A phenylalanine on a loop, at the edge of a strand that carries two more, marks the site studied here on an Ig-like domain-containing protein from Cucujiformia. The binder is an 84-residue, three-helix minibinder.

Target: MEESYFDIIDIQAQAEIQGAPELYIRAGSLLRLVCTLKHSTEPPAFVFWFHEQRMINYDQGISVVESRSSSILHLQDADKSHNGNYTCSPSNAVPASINVHVLNATADLKSISS

Starting binder: NPPSEKARRQAKRIMKKFAKEQKKLAKEGNEELAKAMSADFMELHRKQQRETGAPTEETLDELEEKLDEIEEKYEKLLEEKEKQ

Predicted complex (target, then binder):
């Protein structure tokens, strides 16, 4: 199509992760990420979850629960290997990301407060 | 229209196939190769969302075709690395 059809693209459905851009949790606790859709009336056919550019939907210890307008990632007993960038990528929306920081008890808290 | 049950089942099959390929690349190649394949998919998806907006069932079929192409690319790269 020749004539500027891209000019018609106005508002796109957009993923949003609660708590973005940064989330801090304690080691051993639950990592829970809630991805919701904005500007969409339809549920996605799928939602990919990525950690540092690796899809994690079916990883051991990961549980993803889908509903009409949200995808919720659960990971029990988080540790330092779970640090980093997480991306929610619905089939019908622009992806969103969040940076997760898993803190060891006293040592990491001291480092942040100083 | 909301995605059909058939479309949702197709999407799950695609995701599981992608997960298996990603694990294969990480084990038989390296982590960087697995991440590169996932990065290509993430970029493809971002471009589709900007260009088309809300996906249709035709978009899901197109996505599957593009994922197959991406997986083929990385299988060839894996073979080339193993020959060296």
């Amino acid at each position: 199509m020749e004539e500027s059809y891209f000019d018609i693209i106005d508002i796109q459905a957009q993923a949003e992760i609660q708590g973005a851009p940064e989330l801090y949790i304690r080691a051993g606790s639950l990592l829970r990420l809630v991805c919701t859709l904005k500007h969409s009336t339809e549920p996605p056919a799928f939602v990919f979850w990525f950690h540092e550019q690796r899809m994690i939907n079916y990883d051991q210890g990961i549980s993803v629960v889908e509903s009409r307008s949200s995808s919720i990632l659960h990971l029990q007993d988080a540790d330092k290997s779970h640090n980093g960038n997480y991306t929610c990528s619905p089939s019908n929306a622009v992806p969103a990301s969040i940076n997760v920081h898993v803190l060891n008890a006293t040592a990491d808290l001291k480092s942040i407060s100083s | 229209n909301p995605p059909s049950e058939k479309a949702r089942r197709q999407a799950k099959r695609i995701m599981k196939k992608f997960a298996k390929e990603q694990k294969k690349l990480a084990k038989e190649g390296n982590e960087e190769l697995a991440k590169a394949m996932s990065a290509d998919f993430m970029e493809l998806h971002r471009k589709q969302q900007r260009e088309t907006g809300a996906p249709t069932e035709e978009t899901l079929d197109e996505l599957e075709e593009k994922l197959d192409e991406i997986e083929e690319k990385y299988e060839k790269l894996l073979e080339e690395k193993e020959k060296q």

All structures and binding outcomes here are predictions, with no experimental measurements behind them. Each trial alters the current lead, initially the starting binder. Swapped residues always belong to the binder, and the residues they contact belong to the target.

## Trial 1

K23V+A26V+E31L alters helices 1 and 2. E31 forms a salt bridge with target R54, A26 grazes R54, and K23 has no steady partner. In a word, the predicted binding is worse, and by a wide margin. The variant cannot be placed reliably on the target. Replacing charges with hydrophobic groups near an arginine may be unfavorable, but no single swap can be blamed.

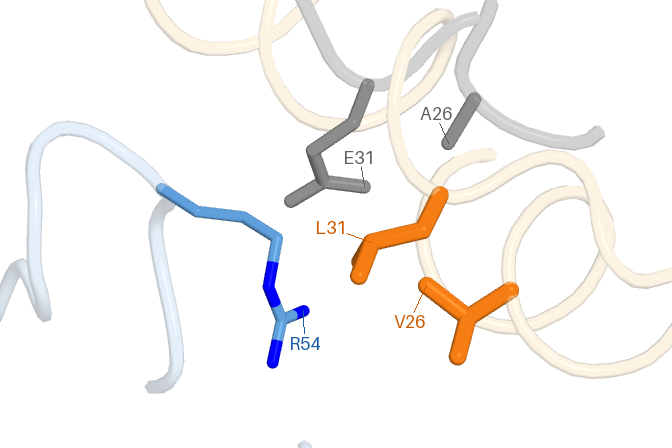
E31L and A26V beside target R54, with old side chains gray, new ones orange and target residues blue. Each close-up shows one of several predicted models, with close polar atoms joined by dashes; a bond that most other predictions lack is treated as absent in the text.

## Trial 2

A11G removes a helix 1 methyl group that rests on target F46. Given this swap, the binder is predicted to bind better, and the variant becomes the current lead. G11 only brushes A45 and F46, while binder I14 gains F46 and F48 and binder A19 gains Y58. Losing the methyl probably lets the helix settle closer to these aromatic rings.

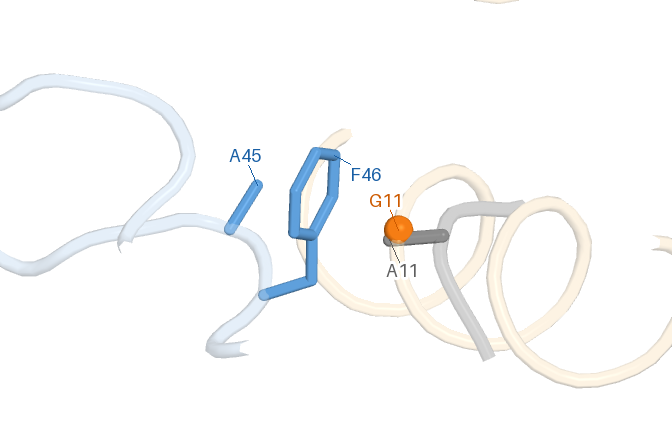
A11G with target A45 and F46.

## Trial 3

P3L+A34V changes an N-terminal loop proline that touches target P43 and a helix 2 alanine now without steady contacts. Once they are adopted, the binder is predicted to bind more tightly, so both are carried forward. L3 spans P43 and A45, and V34 meets R54. Added nonpolar contact at either end could explain the gain. Binder E31 loses its salt bridge, which therefore seems dispensable.

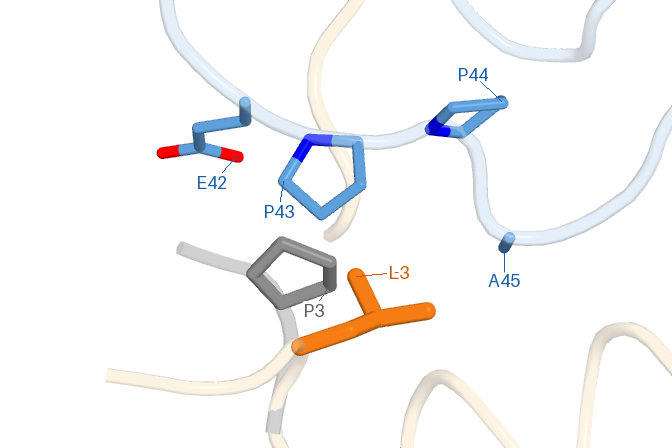
P3L with target E42, P43, P44 and A45.

## Trial 4

Q10I+S38G pairs a noncontacting helix 1 position with a helix 2 serine that touches target F50 and hydrogen-bonds to the Q53 backbone. Afterward, the modelled binder holds on about as tightly as the current lead, which stays. I10 has no steady partner and G38 loses the hydrogen bond. New contacts, including binder A39 with Q53, may compensate.

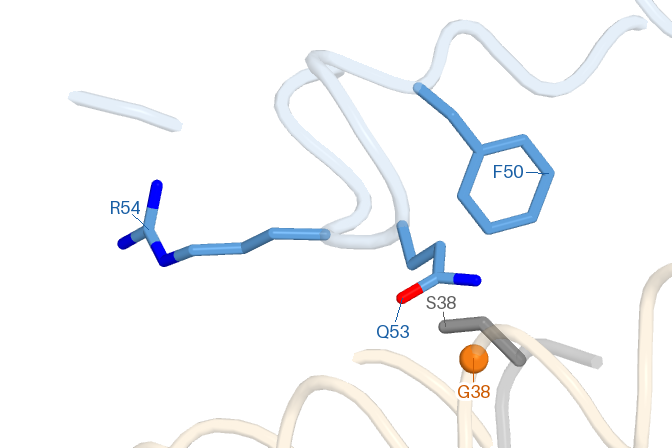
S38G with target F50, Q53 and R54.

## Trial 5

In F18Y+P55D+E57Y, F18 of helix 1 lies against target F48, F50 and M55, loop residue P55 touches N92, and E57 of helix 3 has no steady partner. In this model, the binder appears no better or worse at binding, and the swaps are dropped. Y18 keeps the ring's contacts, and D55 hydrogen-bonds to S91 and the A45 backbone. Binder S38 loses its hydrogen bond, perhaps offsetting those gains.

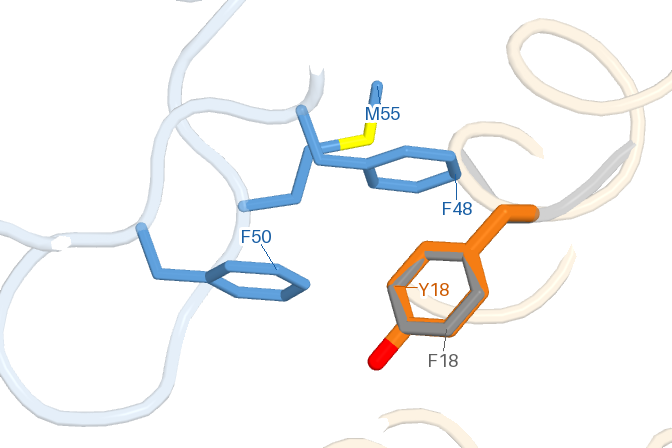
F18Y with target F48, F50 and M55.

## Trial 6

M15I+K35G+M42V replaces M15, which reaches target F46, V47, F48, M55, N57 and Y58, along with K35 beside Q53 and M42 against F50. The predicted effect on binding is negative, and the current lead stays. I15 misses V47 and N57, G35 nearly loses Q53, and V42 keeps F50. Branched isoleucine may fill this broad patch less well than flexible methionine, although glycine could also destabilize helix 2.

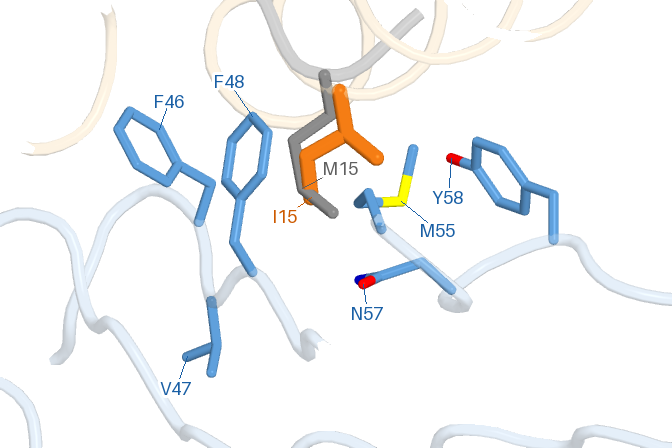
M15I with target F46, V47, F48, M55, N57 and Y58.

## Trial 7

V34Y+F41I+E57D alters V34 against target R54, F41 of helix 2 against F48, and noncontacting E57. Put briefly, predicted binding is far worse, and the variant is discarded. Y34 hydrogen-bonds to the M55 backbone and I41 touches F48 and F50, but binder I14, F18 and A19 each lose a partner. The bulky tyrosine or the missing ring at 41 may disturb how helix 1 sits.

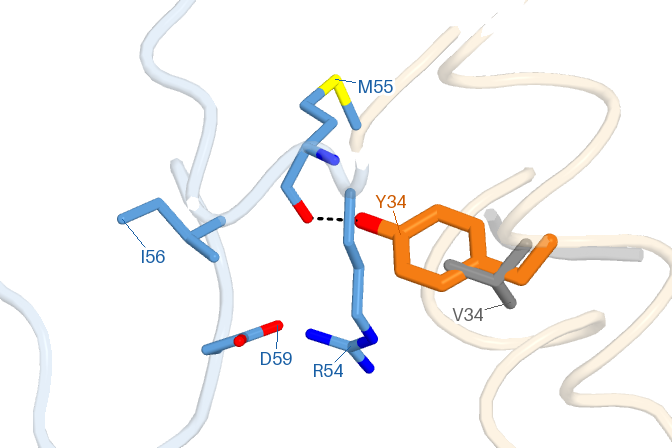
V34Y with target R54, M55, I56 and D59, the old binder laid onto the new pose.

## Trial 8

Q49M+L63I changes Q49 of helix 2, against target A93, and L63 of helix 3, against F46. With these swaps the binder is expected to bind no differently, so neither is kept. M49 touches N92 and A93, and its backbone hydrogen-bonds to Q12. I63 still meets F46, suggesting that either aliphatic shape serves there.

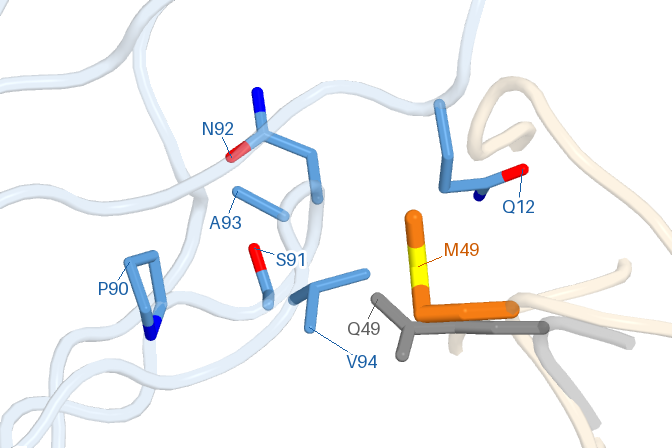
Q49M with target Q12, P90, S91, N92, A93 and V94.

## Trial 9

Q22N shortens a helix 1 glutamine that lies along target R54 and M55 and hydrogen-bonds to the M55 backbone. Once it is made, the binder is predicted to bind much more loosely, and the current lead stays. N22 loses the hydrogen bond and scarcely reaches either residue. The amide is the same but the chain is one methylene shorter, so reach is probably what matters.

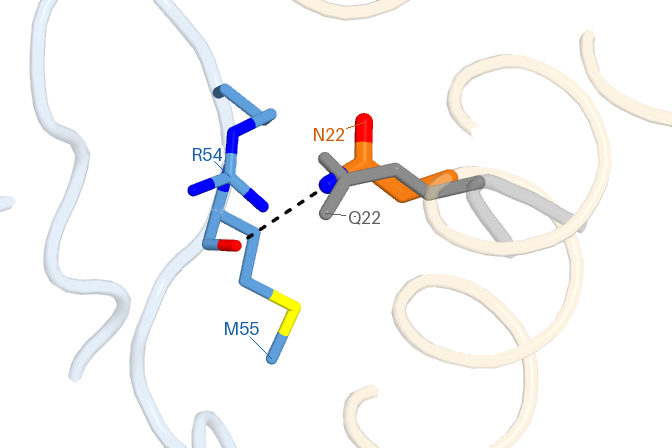
Q22N with target R54 and M55.

## Trial 10

Q49V+L60W replaces Q49, against target A93, and L60 of helix 3, against A45. Afterward, the computed hold on the target roughly matches that of the current lead, which is retained. V49 touches N92 and A93, and W60 covers A45 and F46. The extra contacts bring no evident benefit.

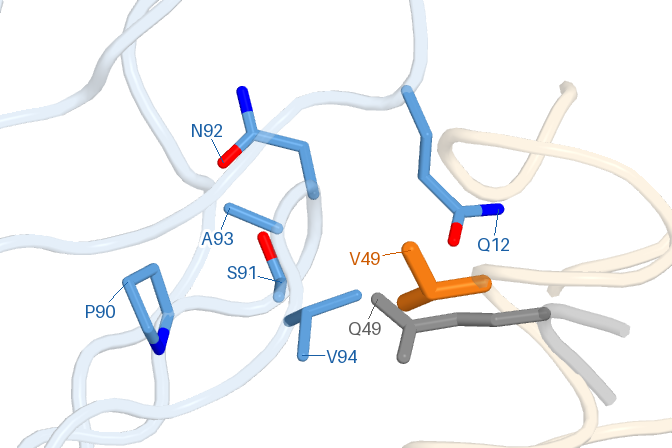
Q49V with target Q12, P90, S91, N92, A93 and V94.

## Trial 11

In H45N+R46Q+A54P, H45 of helix 2 hydrogen-bonds to the target S91 backbone, while R46 and loop residue A54 lack steady partners. In this model, the swaps appear to leave the binder better at binding, and all three join the current lead. N45 touches target F46, and both N45 and binder Q49 now hydrogen-bond to the P90 backbone. Q46 meets P95, while P54 has no steady contact. The amides may fit this target loop better and proline may stiffen the binder's own loop, but their contributions cannot be separated.

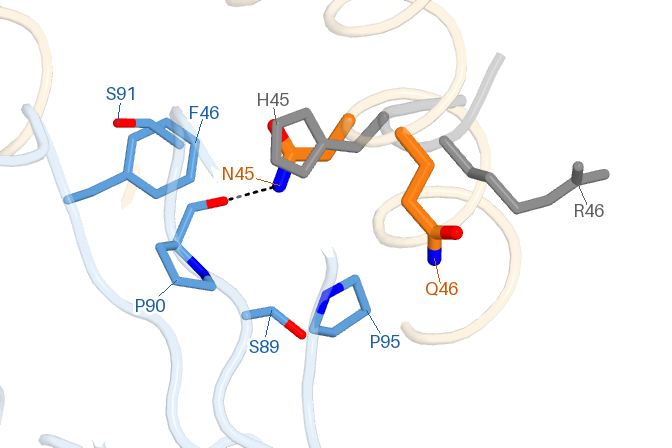
H45N and R46Q with target F46, S89, P90, S91 and P95.

## Trial 12

L3F+A39G changes L3, against target P43 and A45, and A39 of helix 2, which skims Q53. The predicted effect on binding is neutral, and neither is kept. G39 still skims Q53, but F3 has no steady partner. This hints that the L3 contacts contribute little, without proving that V34 drove the earlier gain.

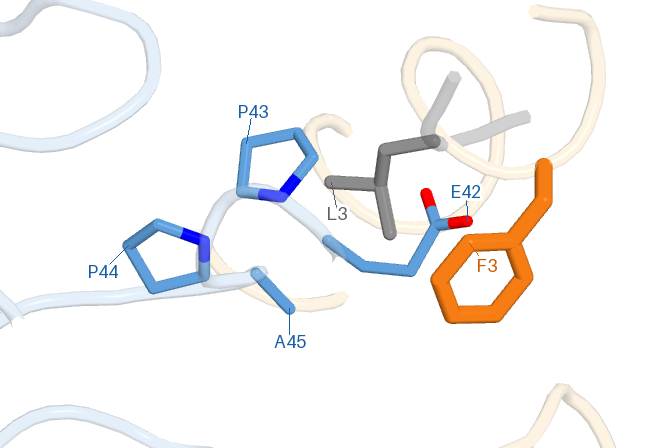
L3F with target E42, P43, P44 and A45.

## Trial 13

I14L reshapes a helix 1 side chain resting on target F46 and F48. The prediction, in a word, is neutral, so isoleucine stays. L14 keeps both contacts, suggesting that these rings accept either branching pattern.

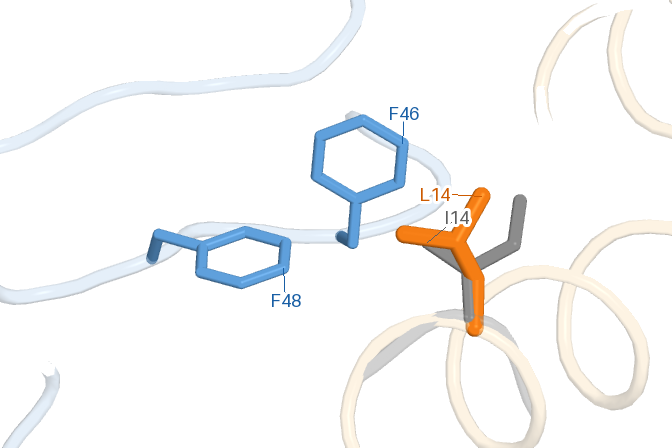
I14L with target F46 and F48.

## Trial 14

S38T+P54S alters noncontacting P54 and S38, which touches target F50 and bonds to the Q53 backbone. Given this pair, the binder is expected to bind no differently, and the current lead stays. Threonine retains a hydroxyl and reproduces the serine's contacts. S54 has no steady partner, and proline seems unnecessary there.

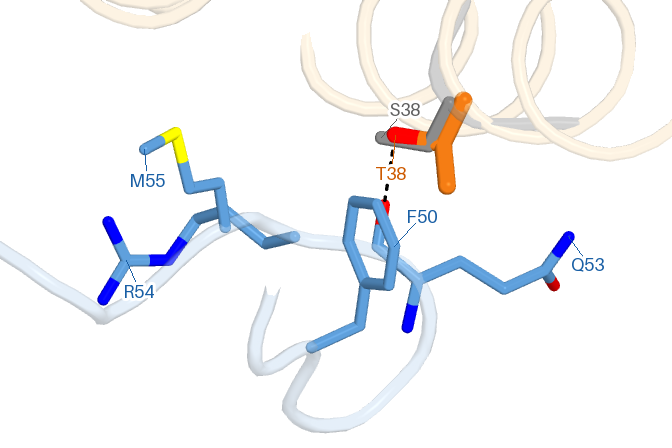
S38T with target F50, Q53, R54 and M55.

## Trial 15

Q22M+F41L+P55A replaces Q22, bonded to the target M55 backbone, F41, now against F46 and F48, and P55, against S91 and N92. Once these are made, the binder is predicted to bind far more loosely, and they are discarded. M22 touches M55 without the hydrogen bond, L41 keeps only F48, and A55 largely withdraws. Binder F18 also loses F48 and F50. The missing amide fits the Q22N result, though weakened aromatic packing may contribute.

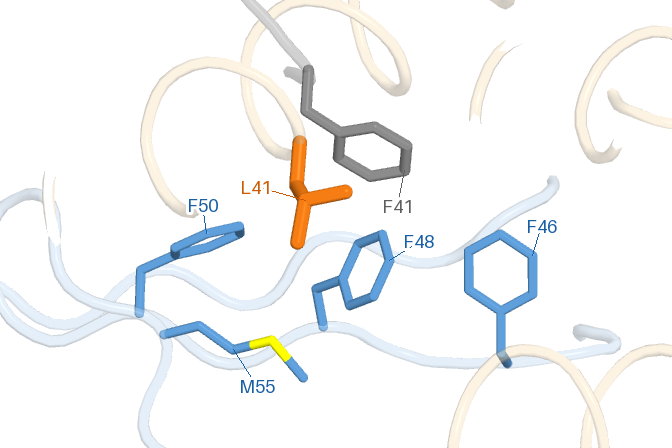
F41L with target F46, F48, F50 and M55.

## Trial 16

K35L+F41N+L60A changes the residues against target Q53, the F46 and F48 pair, and A45, respectively. Afterward, the predicted hold is much looser than that of the current lead, which stays. No dependable bound arrangement emerges. A small polar asparagine plausibly suits the two rings poorly, and alanine at 60 removes further nonpolar bulk.

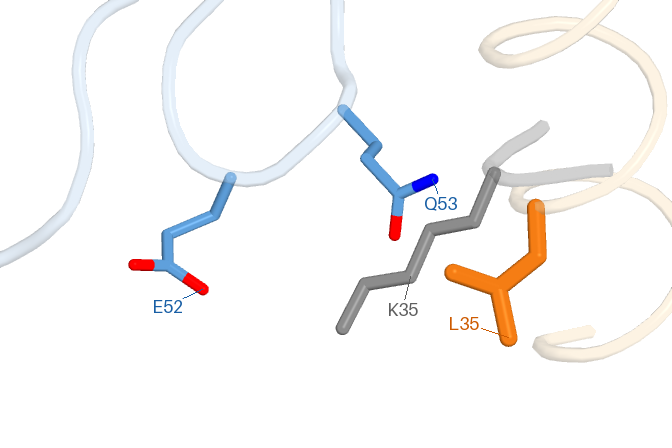
K35L with target E52 and Q53, the variant laid onto the earlier design's pose.

## Trial 17

In G11K+V34M+F41L, G11 grazes target A45 and F46, V34 touches R54, and F41 meets F46 and F48. In this model, the binder appears far worse at binding, and the swaps are dropped. Its position on the target is uncertain. Lysine may crowd a spot where even removing a methyl helped, and the ring at 41 is again missing.

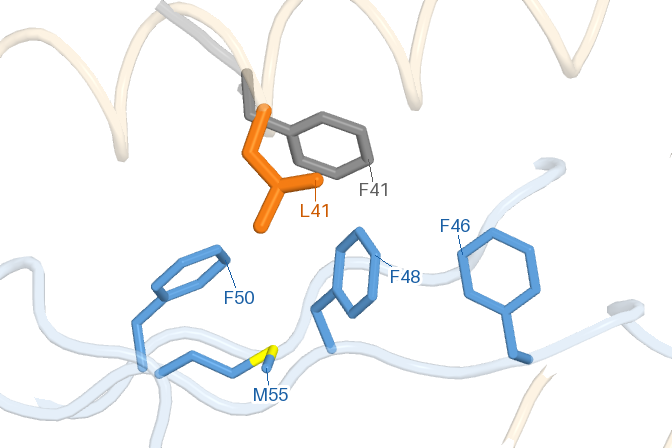
F41L with target F46, F48, F50 and M55.

## Trial 18

K16W replaces a helix 1 lysine lying against target Y58. The predicted effect on binding is neutral, and lysine stays. W16 makes only glancing contact with Y58, so the larger ring apparently finds no useful stacking.

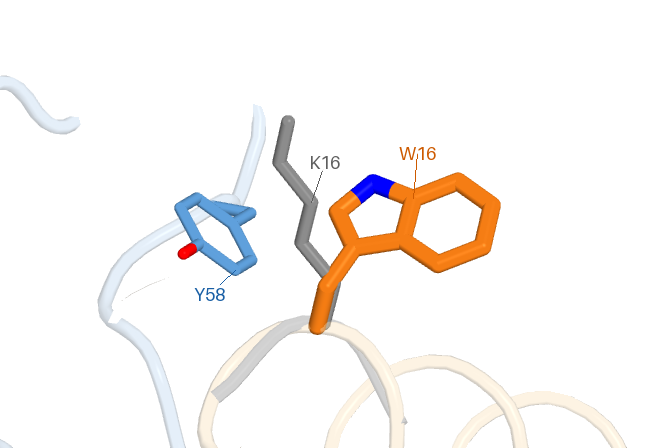
K16W with target Y58.

## Trial 19

N1S+F18Y changes the first residue, which brushes target E42 and P43, and the ring against F48, F50 and M55. In short, predicted binding is unchanged, as is the current lead. S1 has no steady partner, while Y18 again keeps the ring's contacts, suggesting room for its hydroxyl.

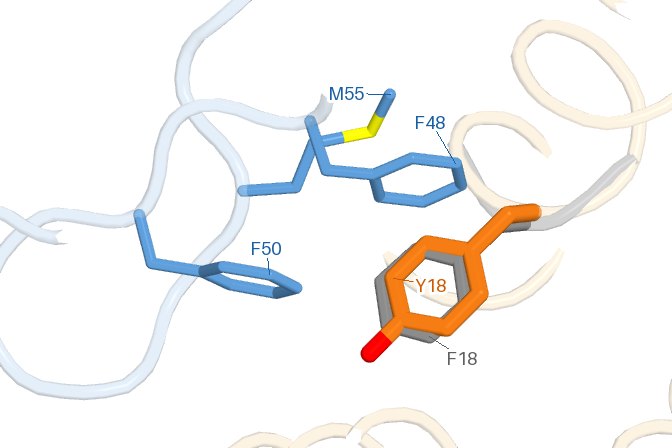
F18Y with target F48, F50 and M55.

## What the target favors

The best design comes from trial 11 and carries P3L+A11G+A34V+H45N+R46Q+A54P. It is predicted to bind far better than the starting binder, with a confidently modelled interface.

Final binder: NPLSEKARRQGKRIMKKFAKEQKKLAKEGNEELVKAMSADFMELNQKQQRETGPPTEETLDELEEKLDEIEEKYEKLLEEKEKQ

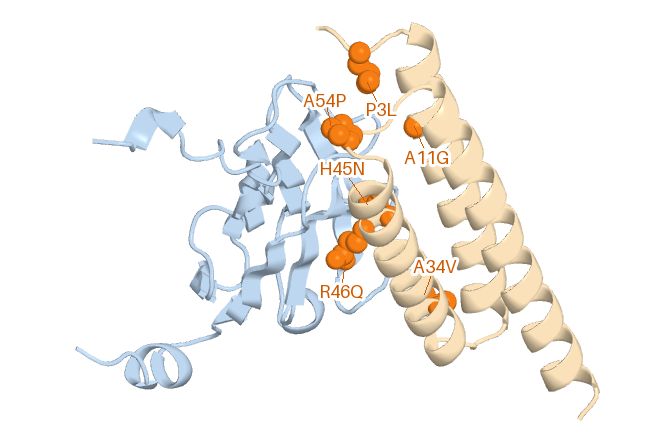
The whole final complex, with the target pale blue, the binder pale orange and side chains that differ from the start as orange spheres.

The predictions favor nonpolar cover for target F46, F48, F50 and M55. The binder supplies it with isoleucine or leucine at 14, methionine at 15, phenylalanine or tyrosine at 18, and phenylalanine at 41, with glycine at 11 apparently allowing a close approach. Every variant lacking F41 fares far worse in the model, although each carries other swaps too.

Around this patch, the predictions favor polar groups that reach the target's backbone. Glutamine at binder position 22, bonding to M55, has the clearest support. Amides at 45 and 46 beside target P90 and P95, and valine at 34 against R54, come from favorable combinations and are less certain individually. Binder positions 16, 38 and 49 appear tolerant.

The predictions argue against shortening Q22 or removing its amide and, more tentatively, against bulk at 11 or 34, loss of the ring at 41, or several hydrophobic swaps together near target R54.